# Substitutions in a minibinder designed against CcbP

The target was the calcium-binding protein CcbP (Anabaena type) from Sulfurovum sp. bin170, or possibly one domain of it: MSNQSRKDRIEDEVIVDCYDEEEVSTAWFYYLAENMTMPFNARIVGDRRVGSLEIGDIVEVIDVVTSLGNCRNYKAIVEVKKGETLFEIPLERIVSIDANEETYEMVEDWRYWCERF

The starting design was a 64-residue minibinder: METEMEIAIDYYERFERVKRIVENRGGDEEFIELLYRLAVRRLAKRIGMPEEEAERIIERLQRQ

The site centered on a target helix bearing Thr26, Ala27, Phe29 and Tyr30, flanked by the acidic Glu22, Glu23 and Glu34. Beside it lay the target segment from Asp12 to Tyr19, rich in acids and valines, and a loop around Leu68. In the starting design, binder helix 1 placed Val18 and Val22 against this surface, and helix 2 added Phe31, Leu34, Leu35 and Leu38. Basic binder residues formed salt bridges around the edges.

All structures and outcomes described here were computed, and none was measured in an experiment. Each variant was built on the best design so far, termed the incumbent, and compared with it.

## Isoleucine 21 to valine and arginine 42 to tyrosine

Together, isoleucine 21 to valine and arginine 42 to tyrosine were predicted to be strongly deleterious. Binder Ile21, in helix 1, had rested against target Ala33, while Arg42, in helix 2, had hydrogen-bonded to the backbone of target Val14 and Val16. No reliable complex was obtained, and this variant alone could not show which substitution was responsible. The starting design remained the incumbent.

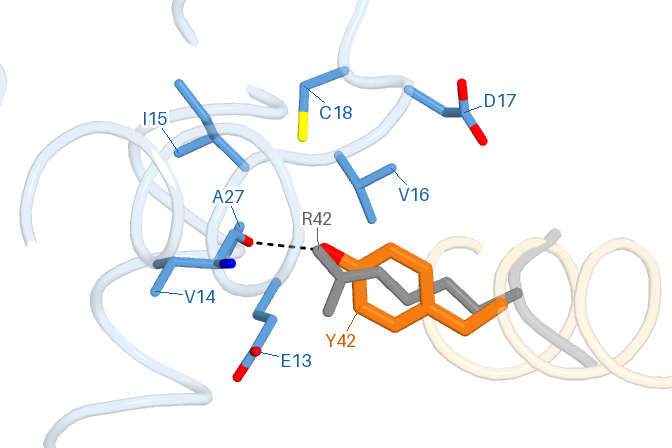
Arginine 42 to tyrosine near target Val14, Val16 and Asp17, with the old side chain in gray, the new one in orange and target residues in blue. Here and below, any dashes link polar atoms that lie close in one sampled model; only those that persist from model to model count as bonds in the text.

## Arginine 25 to leucine and arginine 42 to tyrosine

Pairing arginine 25 to leucine with arginine 42 to tyrosine was predicted to boost binding. Binder Arg25, in helix 1, had formed a salt bridge with target Asp63 and a hydrogen bond to the Val64 backbone, whereas leucine lay against target Thr66, Ser67 and Leu68. Binder Tyr42 kept the hydrogen bond to the target Val14 backbone and packed against Val14, Val16 and Tyr30.

The binder also shifted. Its Arg14 and Arg17 lost their salt bridges to target Glu34, and Arg14 turned to target Tyr30 and Asn35. Greater burial of nonpolar surface may explain the gain, although neither substitution was isolated. Both were carried forward.

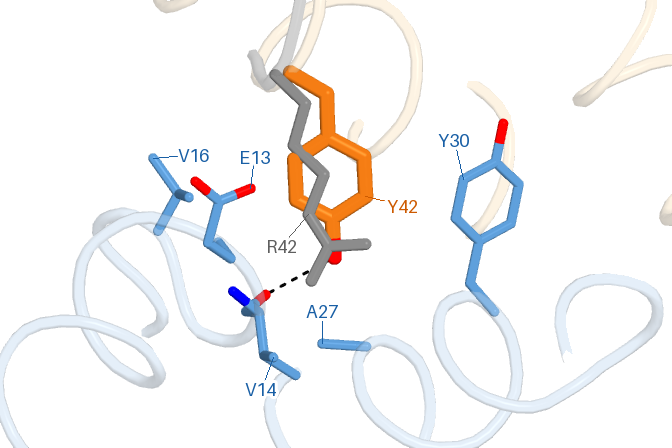
Arginine 42 to tyrosine among target Val14, Val16 and Tyr30, with the old binder superimposed on the new pose.

## Valine 18 to phenylalanine

Valine 18 to phenylalanine was computed to be highly unfavorable. In the incumbent, this helix 1 valine sat against target Phe29 and Tyr30, but the variant could not be placed with confidence. A phenyl ring was probably too large for the space beside those aromatic residues, and valine was retained.

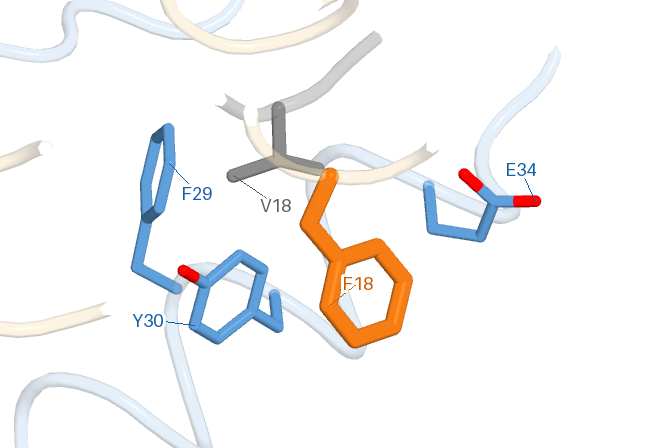
Valine 18 to phenylalanine beside target Phe29, Tyr30 and Glu34.

## Glutamate 30 to serine and phenylalanine 31 to leucine

The combination of glutamate 30 to serine and phenylalanine 31 to leucine, in helix 2, was predicted to be neutral. Binder Glu30 had only grazed target Arg72, to which serine made a hydrogen bond. Binder Phe31 had contacted target Thr26, Phe29, Cys71 and Arg72, of which leucine kept only Cys71. The hydrogen bond, with extra packing by binder Leu34 and Leu38, may have offset the loss of the ring. Neither substitution was adopted.

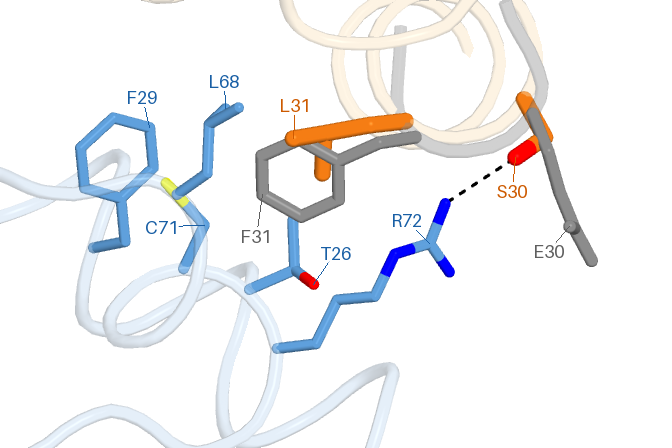
Glutamate 30 to serine and phenylalanine 31 to leucine, with target Thr26, Phe29, Cys71 and Arg72.

## Leucine 38 to tyrosine and alanine 39 to tyrosine

Changing leucine 38 to tyrosine and alanine 39 to tyrosine was predicted to diminish binding sharply. In binder helix 2, Leu38 had covered target Thr26 and Ala27, and Ala39 had just reached target Tyr30. The variant yielded no dependable binding mode. Adjacent bulky rings plausibly kept the helices apart, though their effects could not be separated, and the incumbent stood.

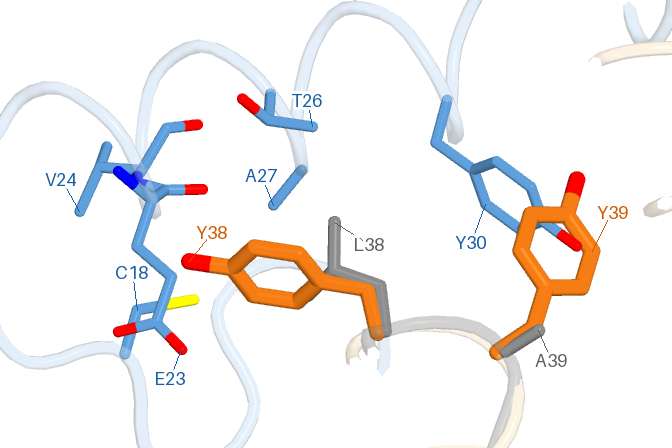
Leucine 38 to tyrosine and alanine 39 to tyrosine, overlaid on the earlier pose near target Thr26, Ala27 and Tyr30.

## Tyrosine 11 to arginine

Tyrosine 11 to arginine, in helix 1, was predicted to be strongly deleterious and was discarded. Both side chains made only marginal contact with target Tyr30, so the local contacts did not explain the result. Elsewhere, binder Arg41 lost its hold on target Val16 and binder Tyr42 its hydrogen bond to target Val14, while binder Leu34 gained contact with target Thr26. The effect may therefore have been indirect.

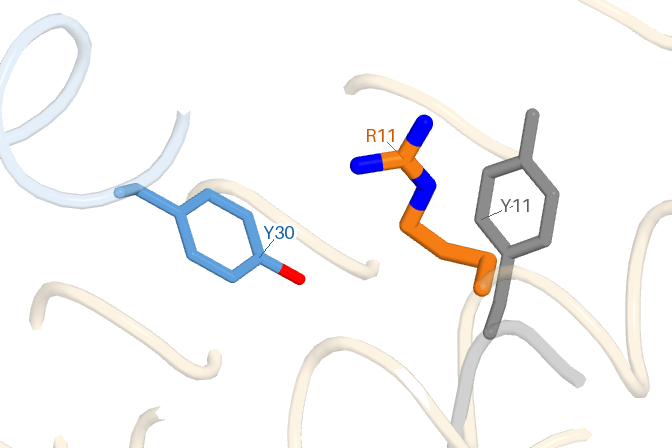
Tyrosine 11 to arginine next to target Tyr30.

## Isoleucine 21 to valine

On its own, isoleucine 21 to valine was computed to be highly unfavorable. Binder Ile21 lay against target Glu34 in the incumbent, and shortening it by one carbon left no credible complex. Valine may have lacked the necessary reach or supported helix 1 less well. The same substitution could thus have accounted for the outcome of the first variant. Isoleucine stayed.

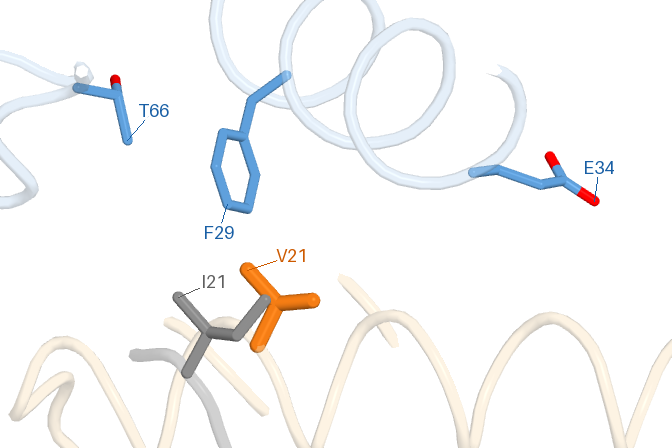
Isoleucine 21 to valine with target Phe29, Glu34 and Thr66.

## Glycine 26 to methionine

Binding was predicted to diminish greatly on changing glycine 26 to methionine. This glycine, in the loop between binder helices 1 and 2, had lightly touched target Leu68, and the variant's placement was uncertain. Glycine permits backbone angles that other residues adopt poorly, so methionine may have strained the turn or crowded the target loop. It was not kept.

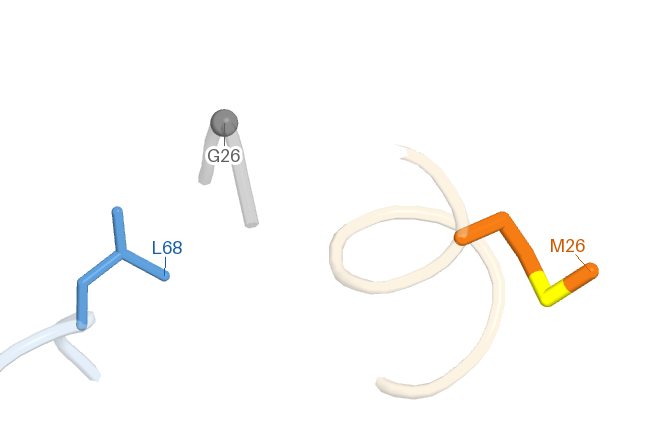
Glycine 26 to methionine near target Leu68, with the variant superimposed on the earlier pose.

## Lysine 45 to leucine

Lysine 45 to leucine, in helix 2, was predicted to be markedly deleterious. Lysine had both leaned on target Val16 and formed a salt bridge with target Asp12, whereas leucine preserved only the Val16 contact. Binder Arg14, Leu34 and Leu35 also lost interactions with the target helix. Nonpolar contact apparently could not replace a positive charge here, and the incumbent was unchanged.

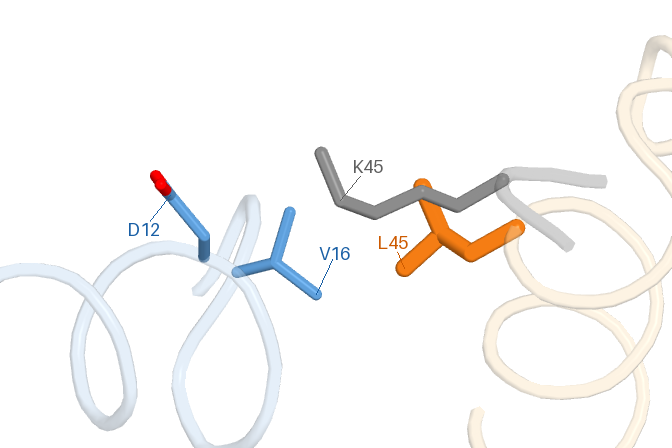
Lysine 45 to leucine beside target Asp12 and Val16.

## Leucine 38 to valine and arginine 41 to lysine

The helix 2 pair of leucine 38 to valine and arginine 41 to lysine was predicted to be beneficial. Valine maintained the contacts with target Thr26 and Ala27 and added Tyr30. Lysine preserved arginine's salt bridge to target Glu23, its packing against Val16 and Asp17, and its hydrogen bond to the Asp17 backbone, but not that to the Val16 backbone.

In helix 1, binder Phe15 settled against target Tyr30, binder Arg17 regained its salt bridge to target Glu34, and binder Arg14 left target Tyr30 and Asn35 for Glu34. The smaller side chains may have let the helices seat more snugly, but the gain belonged to the pair. This variant became the incumbent.

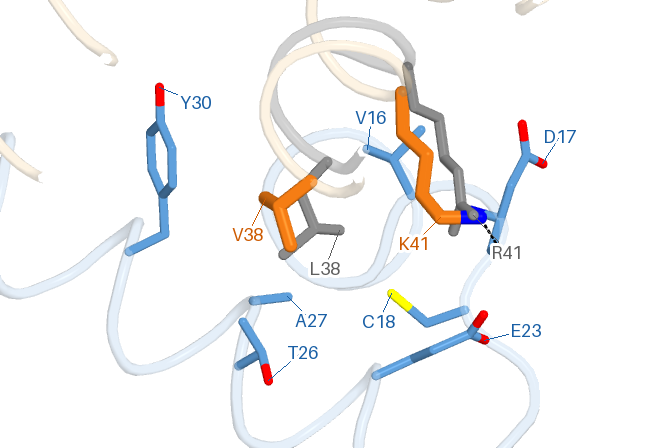
Leucine 38 to valine and arginine 41 to lysine among target Val16, Asp17, Glu23, Thr26, Ala27 and Tyr30.

## Leucine 34 to lysine

A neutral effect was predicted for leucine 34 to lysine, in helix 2. Leucine had contacted target Glu22 and Thr26. Lysine gave up Thr26 but stayed against Glu22 and formed a salt bridge with it, and binder Tyr42 gained contact with target Glu13. The new ion pair seemed only to balance the lost packing, and leucine was retained.

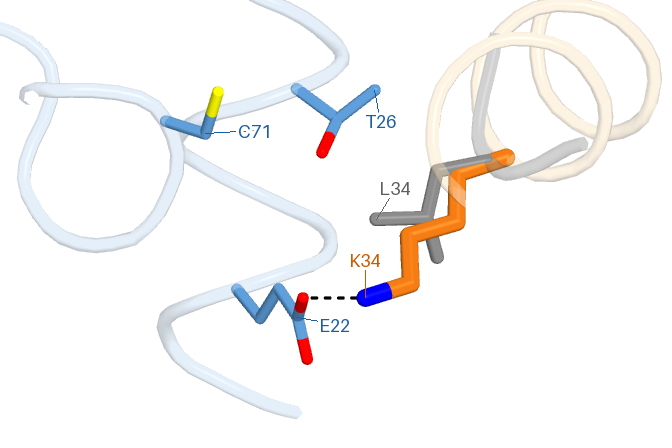
Leucine 34 to lysine with target Glu22, Thr26 and Cys71.

## Isoleucine 21 to tryptophan and valine 38 to isoleucine

Isoleucine 21 to tryptophan with valine 38 to isoleucine was computed to be about as favorable as the incumbent. Binder Ile21 now only brushed target Ala33, whereas tryptophan packed against both Ala33 and Thr66. At position 38, isoleucine met the same target residues as valine. Small gains by binder Phe31, Tyr42 and Lys45 came with losses, including the salt bridge from binder Lys41 to target Glu23. Position 21 appeared to have room for a large residue, but neither substitution was carried forward.

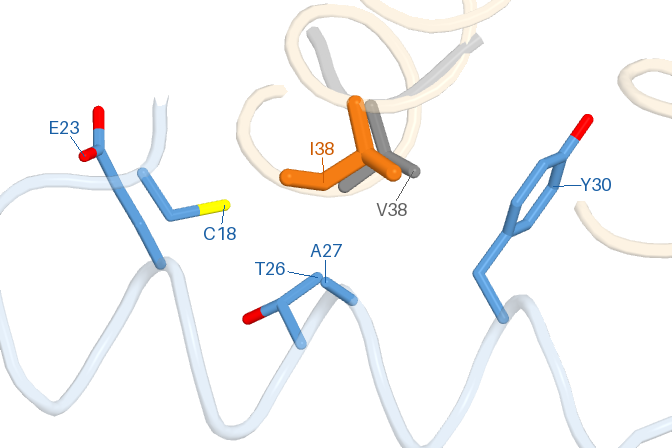
Valine 38 to isoleucine against target Thr26, Ala27 and Tyr30.

## Arginine 17 to lysine

Arginine 17 to lysine, in helix 1, was predicted to leave binding essentially unchanged. The salt bridge to target Glu34 gave way to a glancing contact, suggesting that this ion pair contributed little. Exposed salt bridges are often weak because water competes for both partners. The incumbent kept its arginine.

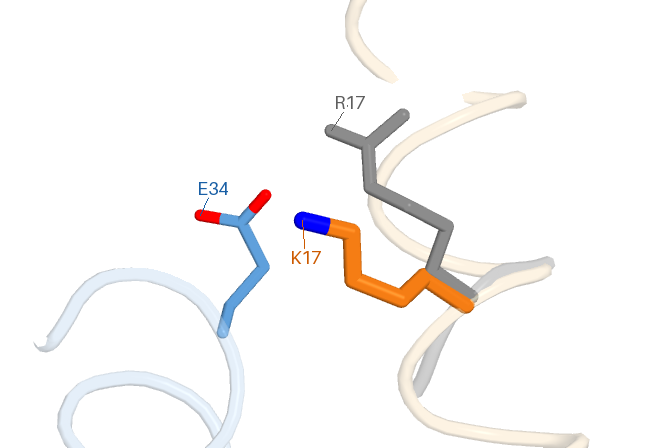
Arginine 17 to lysine opposite target Glu34.

## Tyrosine 42 to lysine

Tyrosine 42 to lysine was computed to be unfavorable. The binder tyrosine had packed against target Val14, Val16 and Tyr30 and hydrogen-bonded to the backbone of Val14 and Ala27. Lysine kept the Tyr30 contact, bonded to the target Glu13 backbone and paired with target Glu34, which lost its contacts with binder Arg14 and Arg17. These polar interactions apparently did not make up for a ring covering the target valines, so tyrosine remained.

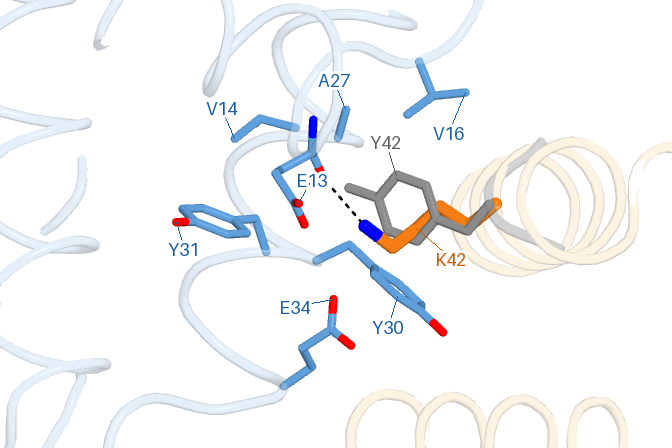
Tyrosine 42 to lysine among target Glu13, Val14, Val16, Tyr30 and Glu34.

## Arginine 14 to lysine and valine 38 to tyrosine

Combining arginine 14 to lysine with valine 38 to tyrosine was predicted to be severely deleterious. Binder Arg14 had rested on target Glu34, and binder Val38 on target Thr26, Ala27 and Tyr30. No trustworthy complex emerged, and the variant was set aside. Both variants bearing Tyr38 shared this outcome, pointing to crowding against the target helix, although each also carried another substitution.

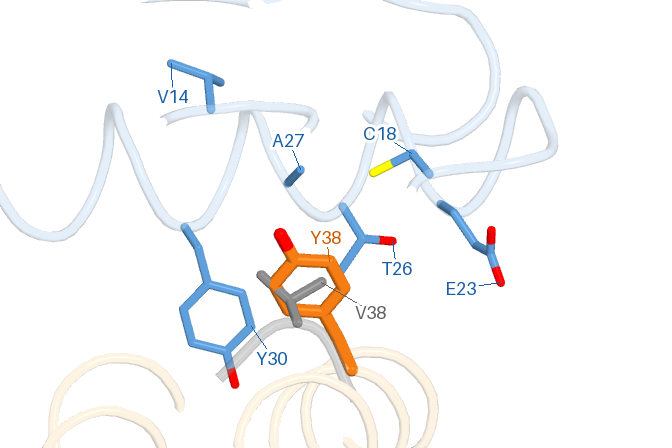
Valine 38 to tyrosine near target Glu23, Thr26, Ala27 and Tyr30.

## Glutamate 51 to histidine

Glutamate 51 to histidine, in helix 3, was predicted to boost binding. The glutamate had held a negative charge close to target Asp17, whereas histidine packed against that aspartate and hydrogen-bonded to it. Binder Arg17 and Ile21 also gained packing against target Glu34 and Thr66, respectively. Exchanging a repulsion for a hydrogen bond was the likely cause, and the substitution was carried forward.

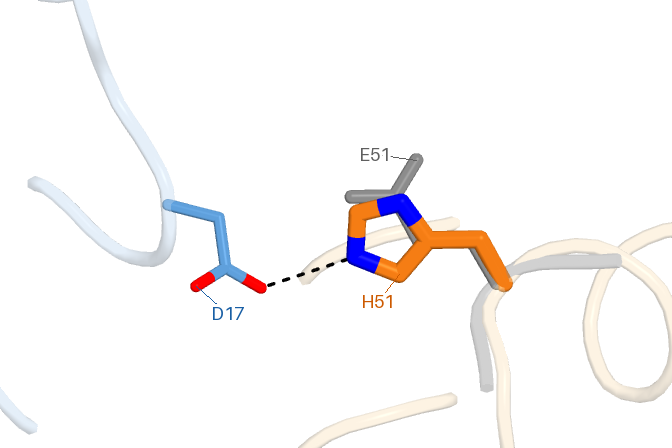
Glutamate 51 to histidine beside target Asp17.

## Lysine 45 to glutamate

The charge reversal of lysine 45 to glutamate was computed to be highly unfavorable. Contact with target Val16 persisted, but the salt bridge to target Asp12 became a close approach of like charges. Changes elsewhere, including a new salt bridge from binder Asp28 to target Arg72, did not compensate. Together with the leucine variant, this implied that position 45 needed its positive charge, and lysine was kept.

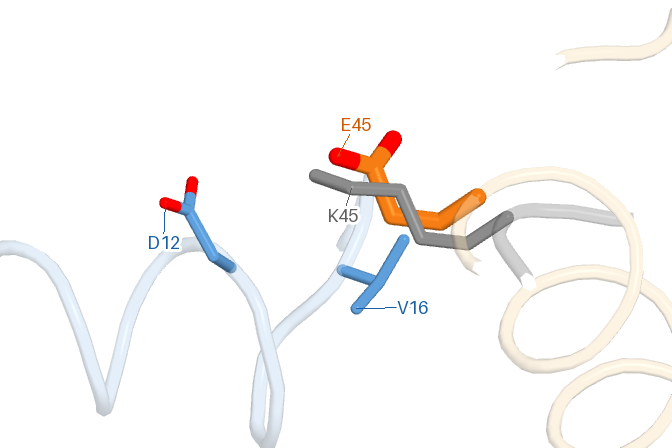
Lysine 45 to glutamate with target Asp12 and Val16.

## The final design

The best design combined arginine 25 to leucine, leucine 38 to valine, arginine 41 to lysine, arginine 42 to tyrosine and glutamate 51 to histidine. It was computed to be far more favorable than the start, and its interface was predicted with confidence.

Its sequence was: METEMEIAIDYYERFERVKRIVENLGGDEEFIELLYRVAVKYLAKRIGMPHEEAERIIERLQRQ

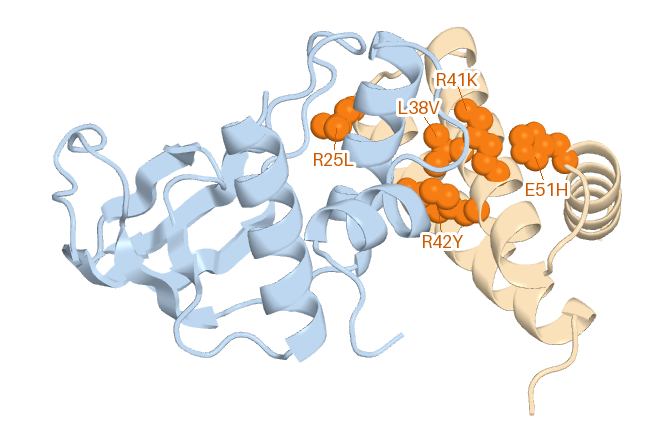
The final complex, with the target in pale blue, the binder in pale orange and side chains that differ from the start as orange spheres.

## What the predictions favored

The predictions favored a closely fitted nonpolar face over target Thr26, Ala27, Phe29 and Tyr30, supplied by binder Phe15, Val18, Val22, Phe31, Leu34, Leu35, Val38 and Ala39. Compact aliphatic side chains suited positions 18 and 38, and position 21 appeared to need at least the reach of isoleucine. Binder Leu25, introduced only alongside Tyr42, extended this face to target Thr66 and Leu68.

Along the target's acidic segment, the preferred binder residues combined packing with polar bonds: Lys41 at target Asp17 and Glu23, Tyr42 over target Val14 and Val16, Lys45 at target Asp12, and His51 at target Asp17. Salt bridges were not equally valuable, since losing one at binder position 17 or adding one at position 34 made little predicted difference.

The predictions disfavored acidic residues at binder positions 45 and 51, loss of the charge at 45 or the ring at 42, and aromatic bulk at 18 and probably 38. They also argued against valine at 21, arginine at 11 and methionine at 26, even though the original Tyr11 and Gly26 made little contact with the target.